The target is a response regulator transcription factor from Ramlibacter, a member of a protein family that bacteria use to turn signals into changes in gene expression.

Target sequence: MIAPNLFPATRQAALPARAMARSVKSVVLADDHDLVRAGIQGLIELLPDVEVIAQARSGEELLALLERVRPDLVVTDIGMPGIDGVEAVTRIRARHPSLPILVLSMFDSAEMVQRAVASGANGYLTKSAAPHELQHAIGVMLTTGSYFNAAVARLLMHRVDALADDGLTDRQQEVLSLLASGLSSKEIAFQLKLSPKTIDVHRARIMERLDLRDVASLTRYAVRRGLVKA

The starting binder was a helical minibinder of 76 residues: MSEEEERRRRAREAIINLIRSIIRSLERRMEEAGGSLTFEEFKEALDVIARLWDLASDNTSGVEAFIELYRRWEEQ

Folding the sequences together gives this model.
């Protein structure tokens, strides 16, 4: 397999005075691919006064490491083997409320961003990001504790644009069309080769979403704040 | 098209435009701050977006179909 080089050559930076600066920031780096992890370590250690003090190849290793090492920043791949990477971040956050966590992901999706942030990640970056973007993100994470860039906002916008153009999945559209035609749950289940209980679950979830009070409240808020013109 | 259908269509459009406005505001702040938006601010925005996303993800025809089915249930 010939993979594209996601991590270009390191910058030509010299750090001759590193021993003179005593405020060295520590990073724990987690990624399951040795070459990728070595490349990321190289980019991190080109930053002045930043050092990778430990590495992990899985979420379980990362969790165990953090019981005995106190870094200033965790940089972790979310796609490592073992426990779900989002679950790993959740567990780290439960034990380390203030520890900055930068998630690296192979995936460019609004869903993954939302899951990572909900789990407690303070920063998000795709692995396709330029080397200088990773270095910048690490610097910002070490000084302010959070990093989210315009690329993340663009991922969120792409999801919204997909919603505007494409609604239900083909299966969801088919179920709803049959309901609108007057078919019973049993008839729909037979026609689609699904259980009637599956159809009933879909109906219950849609009824929960038909809370028009929430929509009206949000719309009034948007008009009051000037986000939407009347 | 009924007045109720038009109201729902306008509500969906309003929800989508609100989501866009929030994301544009986030984008501007991220660019101005070099990516240093606070975690709490970003998480709150994402939570609002997720709720709006759930409401707006229903297809207009699908929402109307379930409202019609719901009305039939109430008449039983």
């Amino acid at each position: 397999m010939i993979a594209p080089n996601l991590f270009p050559a390191t910058r030509q930076a010299a750090l001759p005075a590193r021993a003179m600066a005593r405020s060295v920031k520590s990073v724990v780096l987690a990624d399951d691919h040795d070459l990728v992890r070595a490349g990321i370590q190289g980019l991190i250690e080109l930053l002045p006064d930043v050092e990778v003090i430990a590495q992990a190849r899985s979420g379980e290793e990362l969790l165990a490491l953090l019981e005995r090492v106190r870094p200033d920043l965790v940089v972790t791949d979310i796609g490592m083997p073992g426990i779900d990477g989002v679950e790993a971040v959740t567990r780290i956050r439960a034990r380390h409320p203030s520890l900055p966590i930068l998630v690296l992901s192979m995936f460019d999706s609004a869903e993954m961003v939302q899951r990572a942030v909900a789990s407690g990640a303070n920063g998000y970056l795709t692995k396709s990001a330029a080397p200088h973007e990773l270095q910048h993100a690490i610097g910002v994470m070490l000084t302010t504790g959070s990093y989210f860039n315009a690329a993340v906002a663009r991922l969120l916008m792409h999801r919204v644009d997909a919603l505007a153009d494409d609604g239900l999945t083909d299966r969801q559209q088919e179920v709803l069309s049959l309901l609108a035609s007057g078919l019973s749950s049993k008839e729909i289940a037979f026609q689609l080769k699904l259980s009637p209980k599956t159809i009933d679950v879909h109906r219950a979830r849609i009824m929960e979403r038909l809370d028009l009070r929430d929509v009206a409240s949000l719309t009034r808020y948007a008009v009051r704040r000037g986000l939407v013109k009347a | 098209m009924s007045e109720e259908e038009e109201r729902r269509r306008r509500a969906r459009e309003a929800i989508i435009n609100l989501i866009r406005s929030i994301i544009r505001s986030l984008e501007r702040r991220m660019e101005e701050a070099g990516g240093s938006l606070t975690f709490e601010e970003f998480k709150e925005a994402l939570d609002v977006i997720a709720r709006l996303w759930d409401l707006a993800s229903d297809n207009t025809s699908g929402v109307e179909a379930f409202i019609e089915l719901y009305r039939r249930w109430e008449e039983q």

The site was a largely hydrophobic surface formed by target residues 114–122 and 144–164. The binder met it with its first two helices and the loop between them. All structures and outcomes here were computed, and none was tested in the lab. Each mutant was compared with the parent sequence, meaning the best design up to that point.

## Mutant 1: R12L+A50G

Binder R12, in helix 1, hydrogen bonded to the backbone of target L163, while A50, in helix 2, grazed Q114. The pair weakened the modelled interaction and was dropped. Neither new residue kept a steady contact. Leucine's side chain cannot hydrogen bond and glycine tends to destabilize helices, so either could have been responsible.

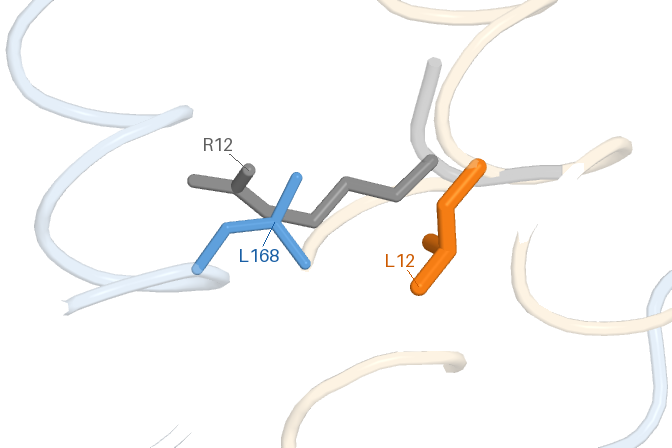
R12L near target L168, with the old binder overlaid on the new pose; close-ups show old side chains in gray, new ones in orange and target residues in blue. Here and below, any dashes link polar atoms that lie close in one sampled model; the text follows the consensus of the predictions, so the two can differ.

## Mutant 2: F39R

In helix 2, F39 lay against target V117, G120, A121, N122 and F148, and its backbone hydrogen bonded to S146. Arginine was predicted to boost binding, and this mutant became the parent sequence. In a shifted pose, R39 kept the G120 and S146 contacts and hydrogen bonded to the backbone of V117. Carbonyls are often exposed where a helix ends, which probably suited arginine's hydrogen bond donors.

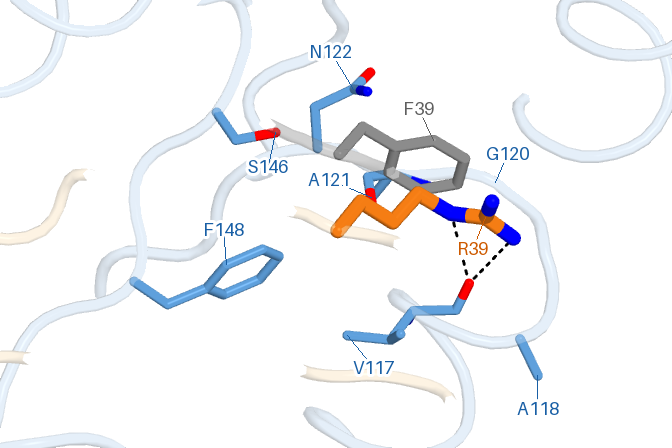
F39R among target V117, A118, G120, A121, N122, S146 and F148.

## Mutant 3: I23R+R39F

I23, in helix 1, nestled against target A153, L156, M157 and V160, while R39 held the V117 backbone. Predicted binding fell sharply, no reliable pose emerged, and the parent sequence stayed. This mutant was simply the starting design plus I23R, so a charge in that hydrophobic patch probably disrupted docking.

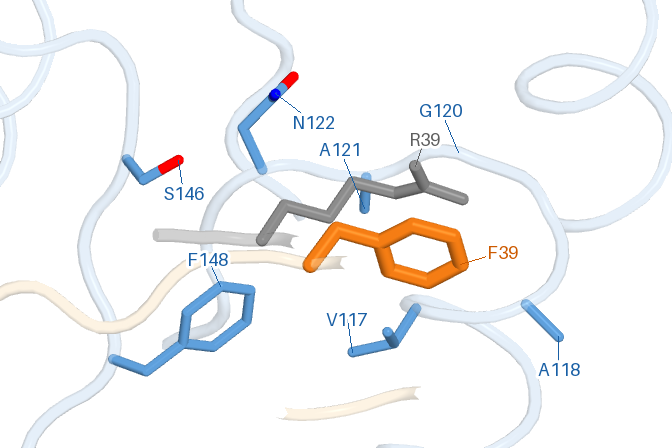
R39F near target V117, G120 and F148, with the mutant overlaid on the earlier pose.

## Mutant 4: I23L

The same isoleucine, resting on target A153, L156, M157 and V160, was swapped for its isomer. The modelled interaction got much weaker, and I23 was retained. The binder moved, and leucine kept the other partners but lost A153. Hydrophobicity alone apparently was not enough, and isoleucine's branch near the backbone may have fitted better.

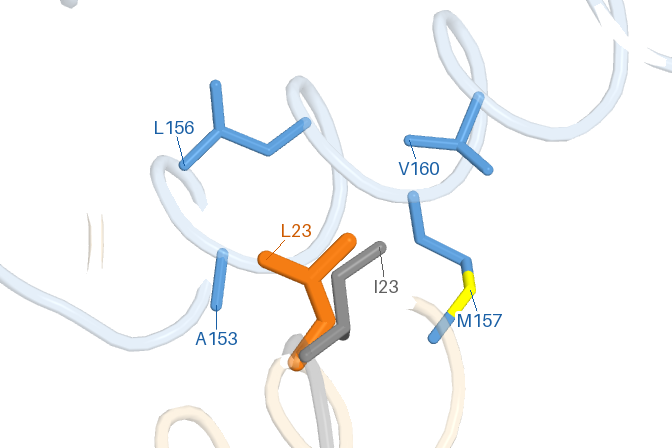
I23L with target A153, L156, M157 and V160, the old binder overlaid on the new pose.

## Mutant 5: I19L

One helical turn away, I19 touched only target V160. Leucine left predicted binding essentially unchanged and was not adopted. It touched V160 too, suggesting that this less enclosed position was less particular about shape.

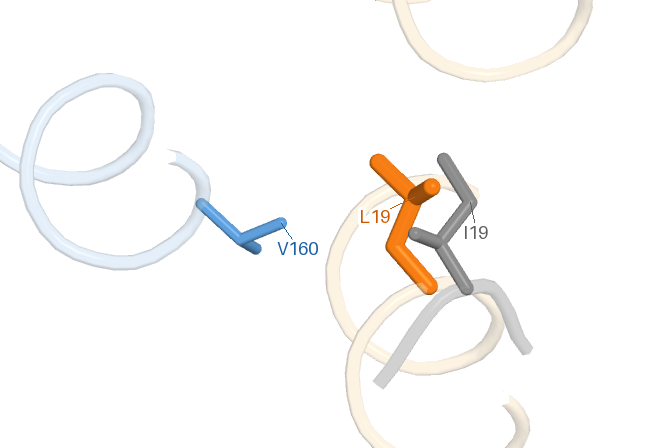
I19L beside target V160.

## Mutant 6: E13R+G35N

E13, in helix 1, had no lasting target contact, while loop residue G35 formed a backbone-to-backbone hydrogen bond with target F148. The modelled interaction got stronger, and both substitutions entered the parent sequence.

R13 formed a salt bridge with target D166. N35 kept the backbone bond and added packing against Y147, F148 and N149. As the pose adjusted, binder R39 reached A121 and K43 reached A118, while the links from E27 to R154, E31 to A150 and G34 to H136 disappeared. Better charge matching, a fuller loop contact or both could explain the gain.

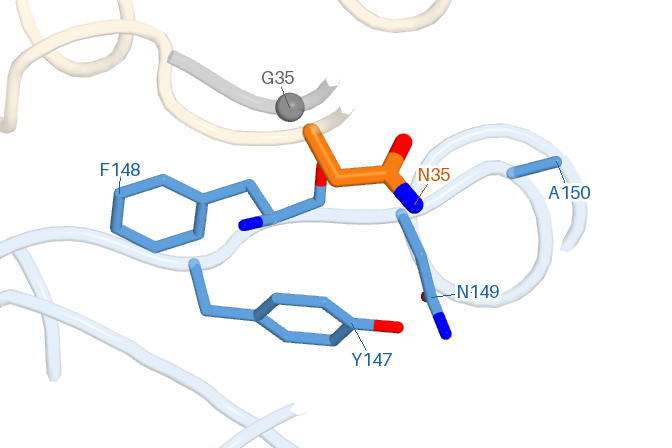
G35N with target Y147, F148, N149 and A150, the old binder overlaid on the new pose.

## Mutant 7: R72W

R72, in helix 3, had no regular partner on the target. Tryptophan made no real difference to predicted binding, so arginine stayed. The pose shifted, but the large ring found no steady contact either.

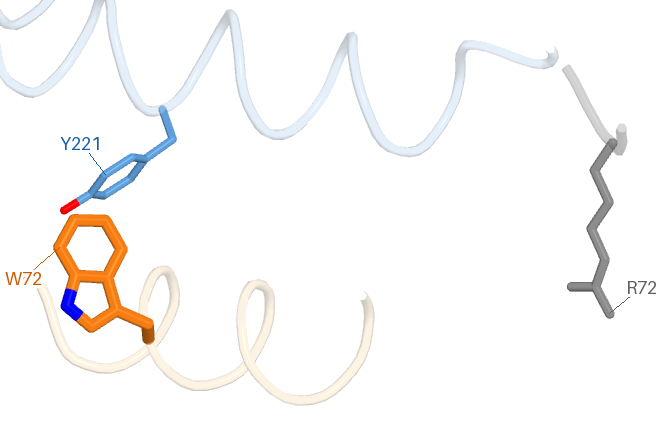
R72W near target Y221, with the old binder overlaid on the new pose.

## Mutant 8: S61H

S61 sat in a binder loop, also without a steady contact. With histidine, the modelled interaction held level, and the parent sequence was kept. H61 remained unengaged, while binder W53 traded target L163 for A110 and L156, apparently an even exchange.

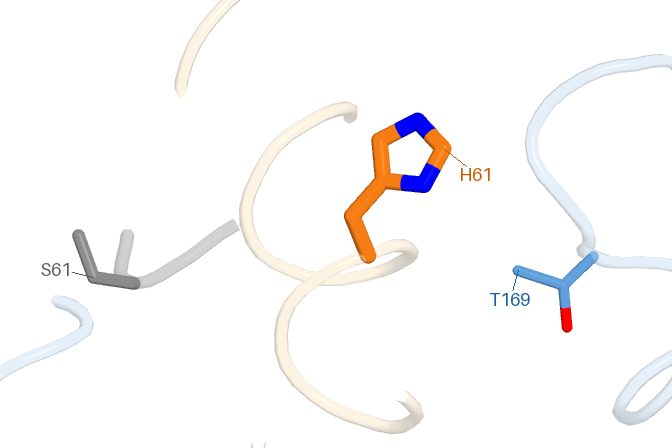
S61H near target T169, with the old binder overlaid on the new pose.

## Mutant 9: I23F+R39W

I23 now rested on target A153, L156 and M157. R39 hydrogen bonded to the backbones of V117 and A118 and lay against G120 and A121. The two aromatics were predicted to diminish binding severely and were discarded. No trustworthy pose was found. Crowding at position 23 and lost hydrogen bonds at 39 were both plausible causes.

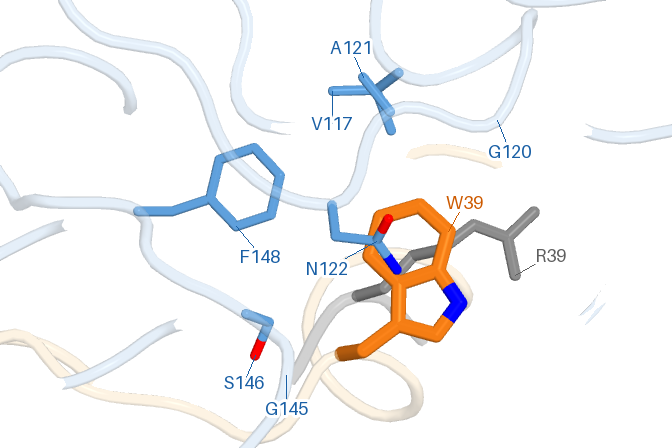
R39W with target V117, G120, A121, N122, G145, S146 and F148.

## Mutant 10: E27D+R39F

E27, in helix 1, leaned on target A150 and A153, while R39 bonded to the V117 and A118 backbones. This combination made the modelled interaction far weaker and was set aside. The shorter D27 reached only A153, and F39 packed without those hydrogen bonds. In the altered pose, binder N35 also lost Y147 and F148, including its backbone bond. The result agreed with the earlier preference for arginine at 39, though the cost of E27D could not be separated out.

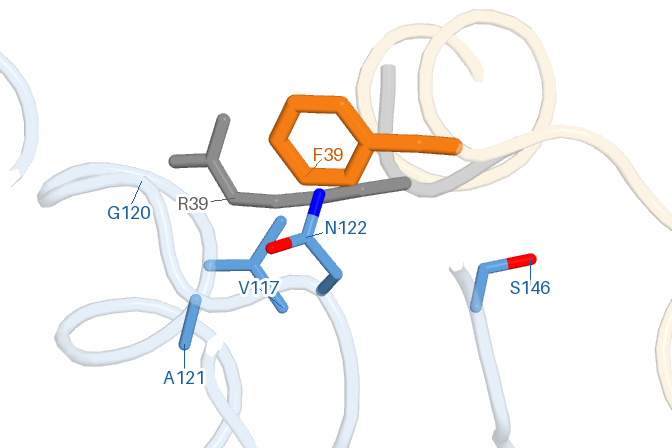
R39F with target V117, G120, A121, N122 and S146, the old binder overlaid on the new pose.

## Mutant 11: V48R

V48, in helix 2, touched target L218 and Y221, outside the main site. Predicted binding was about the same with arginine, which was not carried forward. R48 had no stable partner, and the binder lost contacts from I16 to L163, K43 to A118 and E44 to R225. These all seemed dispensable.

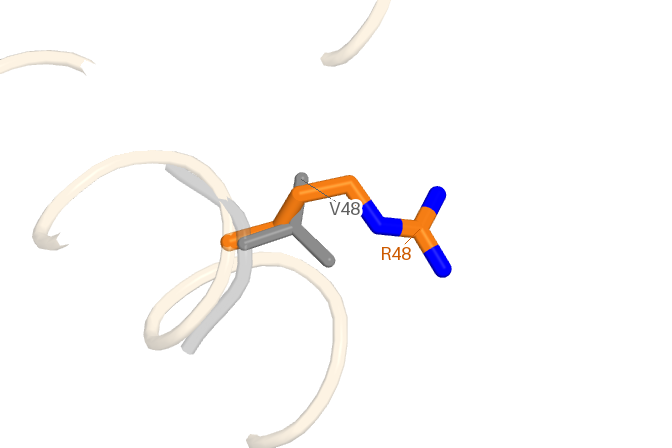
V48R, with the old binder overlaid on the new pose and no target residue close enough to draw.

## Mutant 12: I16V

I16, in helix 1, sat against target L163 and A164. Trimming it to valine diminished predicted binding, so isoleucine remained. V16 kept both partners, while binder F42 gained L156 and K43 lost A118. The contacts offered no clear explanation, though the smaller side chain may have packed less snugly.

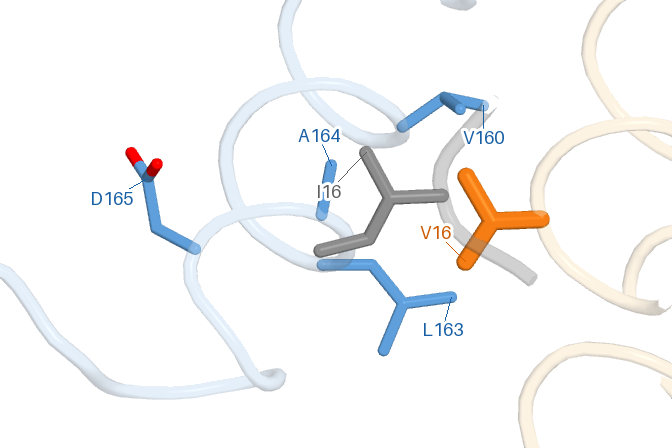
I16V with target V160, L163, A164 and D165.

## Mutant 13: R20H

R20, in helix 1, lay along target M157 and formed a salt bridge with D161. Histidine gave a weaker modelled interaction and was passed over. H20 touched M157 and V160 and hydrogen bonded to D161. Being mostly uncharged at neutral pH, it was probably a poorer match for the aspartate.

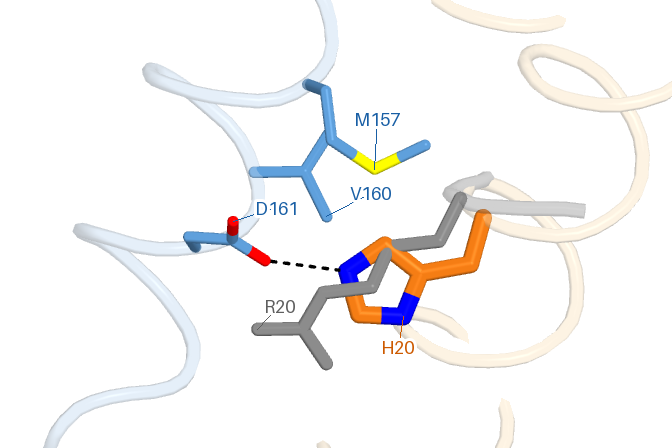
R20H with target M157, V160 and D161, the old binder overlaid on the new pose.

## Mutant 14: L46F

L46, in helix 2, fitted against target Q114, V117 and L156. A large drop in predicted binding followed, and leucine was retained. F46 added a contact with V113, but the binder shifted. Its R39 lost the hydrogen bond to V117 and approached the target's like-charged R93. The ring probably needed more room than the site offered.

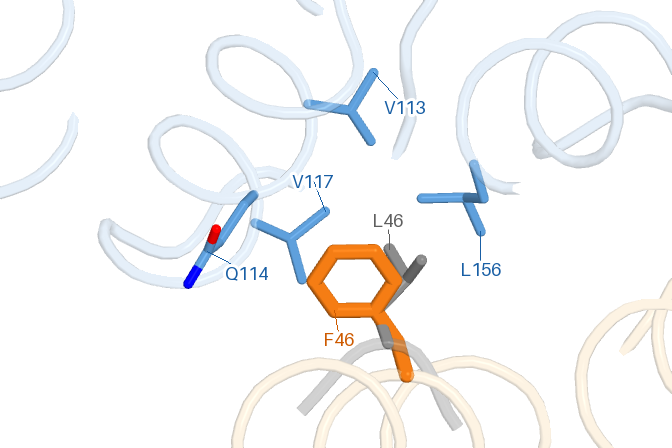
L46F with target V113, Q114, V117 and L156, the old binder overlaid on the new pose.

## Mutant 15: I16A+K43R

I16 contacted target L163 and A164, and K43, in helix 2, contacted V117 and A118. The modelled interaction weakened greatly, leaving the parent sequence in place. A16 only brushed the target, and R43 kept just V117. Binder R12 lost its bond to L163, and R39 again neared target R93. Lost bulk at 16 would fit the valine result, but K43R may have contributed.

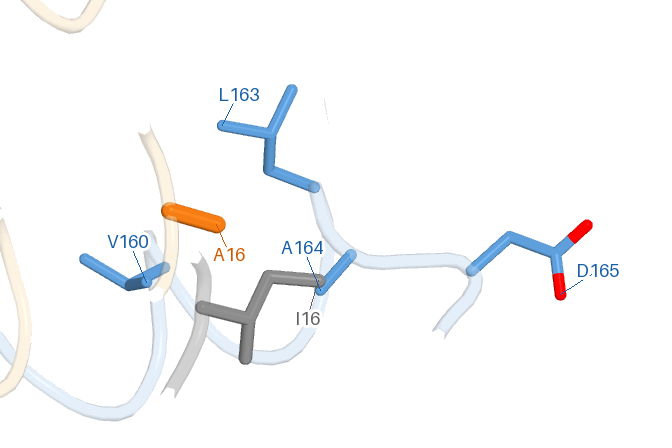
I16A with target V160, L163, A164 and D165.

## Mutant 16: S36A+F42V

Loop residue S36 touched target T144, while F42, in helix 2, pressed against V117, F148 and V152. Together the substitutions were predicted to boost binding, and both were kept. A36 still touched T144, V42 retained only F148, and the binder lost contacts from I16 to L163, K43 to A118 and E44 to R225. The contacts did not explain the gain. Less bulk may have let the binder settle better, but neither substitution was tried alone.

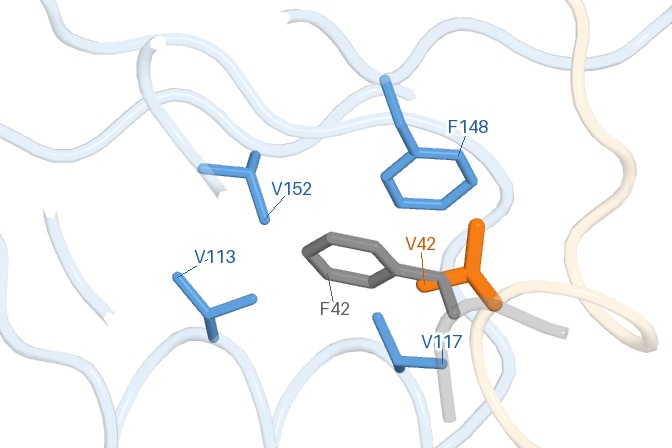
F42V with target V113, V117, F148 and V152.

## The final design

Mutant 16 was the best overall, carrying E13R+G35N+S36A+F39R+F42V. Its interface was modelled with confidence, and its predicted binding was far stronger than the starting design's.

Final sequence: MSEEEERRRRARRAIINLIRSIIRSLERRMEEAGNALTREEVKEALDVIARLWDLASDNTSGVEAFIELYRRWEEQ

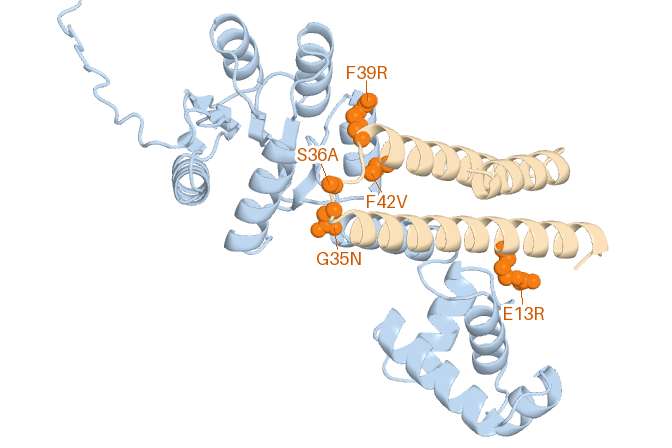
The final complex, with the target in pale blue, the binder in pale orange and side chains that differ from the start as orange spheres.

## What this target wants

The predictions favored closely fitted aliphatic side chains on the binder: isoleucine at 23 against target A153, L156 and M157, leucine at 46 against Q114, V117 and L156, and isoleucine at 16 against A164. Around these, they favored arginine at 20 to pair with D161 and arginine at 39 to bond with the V117 and A118 backbones.

The best design also held target F148 through N35's backbone bond and packing from M30 and V42. N35, A36, V42 and R13 each arrived as part of a pair, so their individual value remained uncertain, and R13's salt bridge was absent from the final interface.

The models argued against reshaping or charging position 23, enlarging 46, shrinking 16, or giving up the arginines at 20 and 39. The substitutions tried at 19, 48, 61 and 72 mattered little.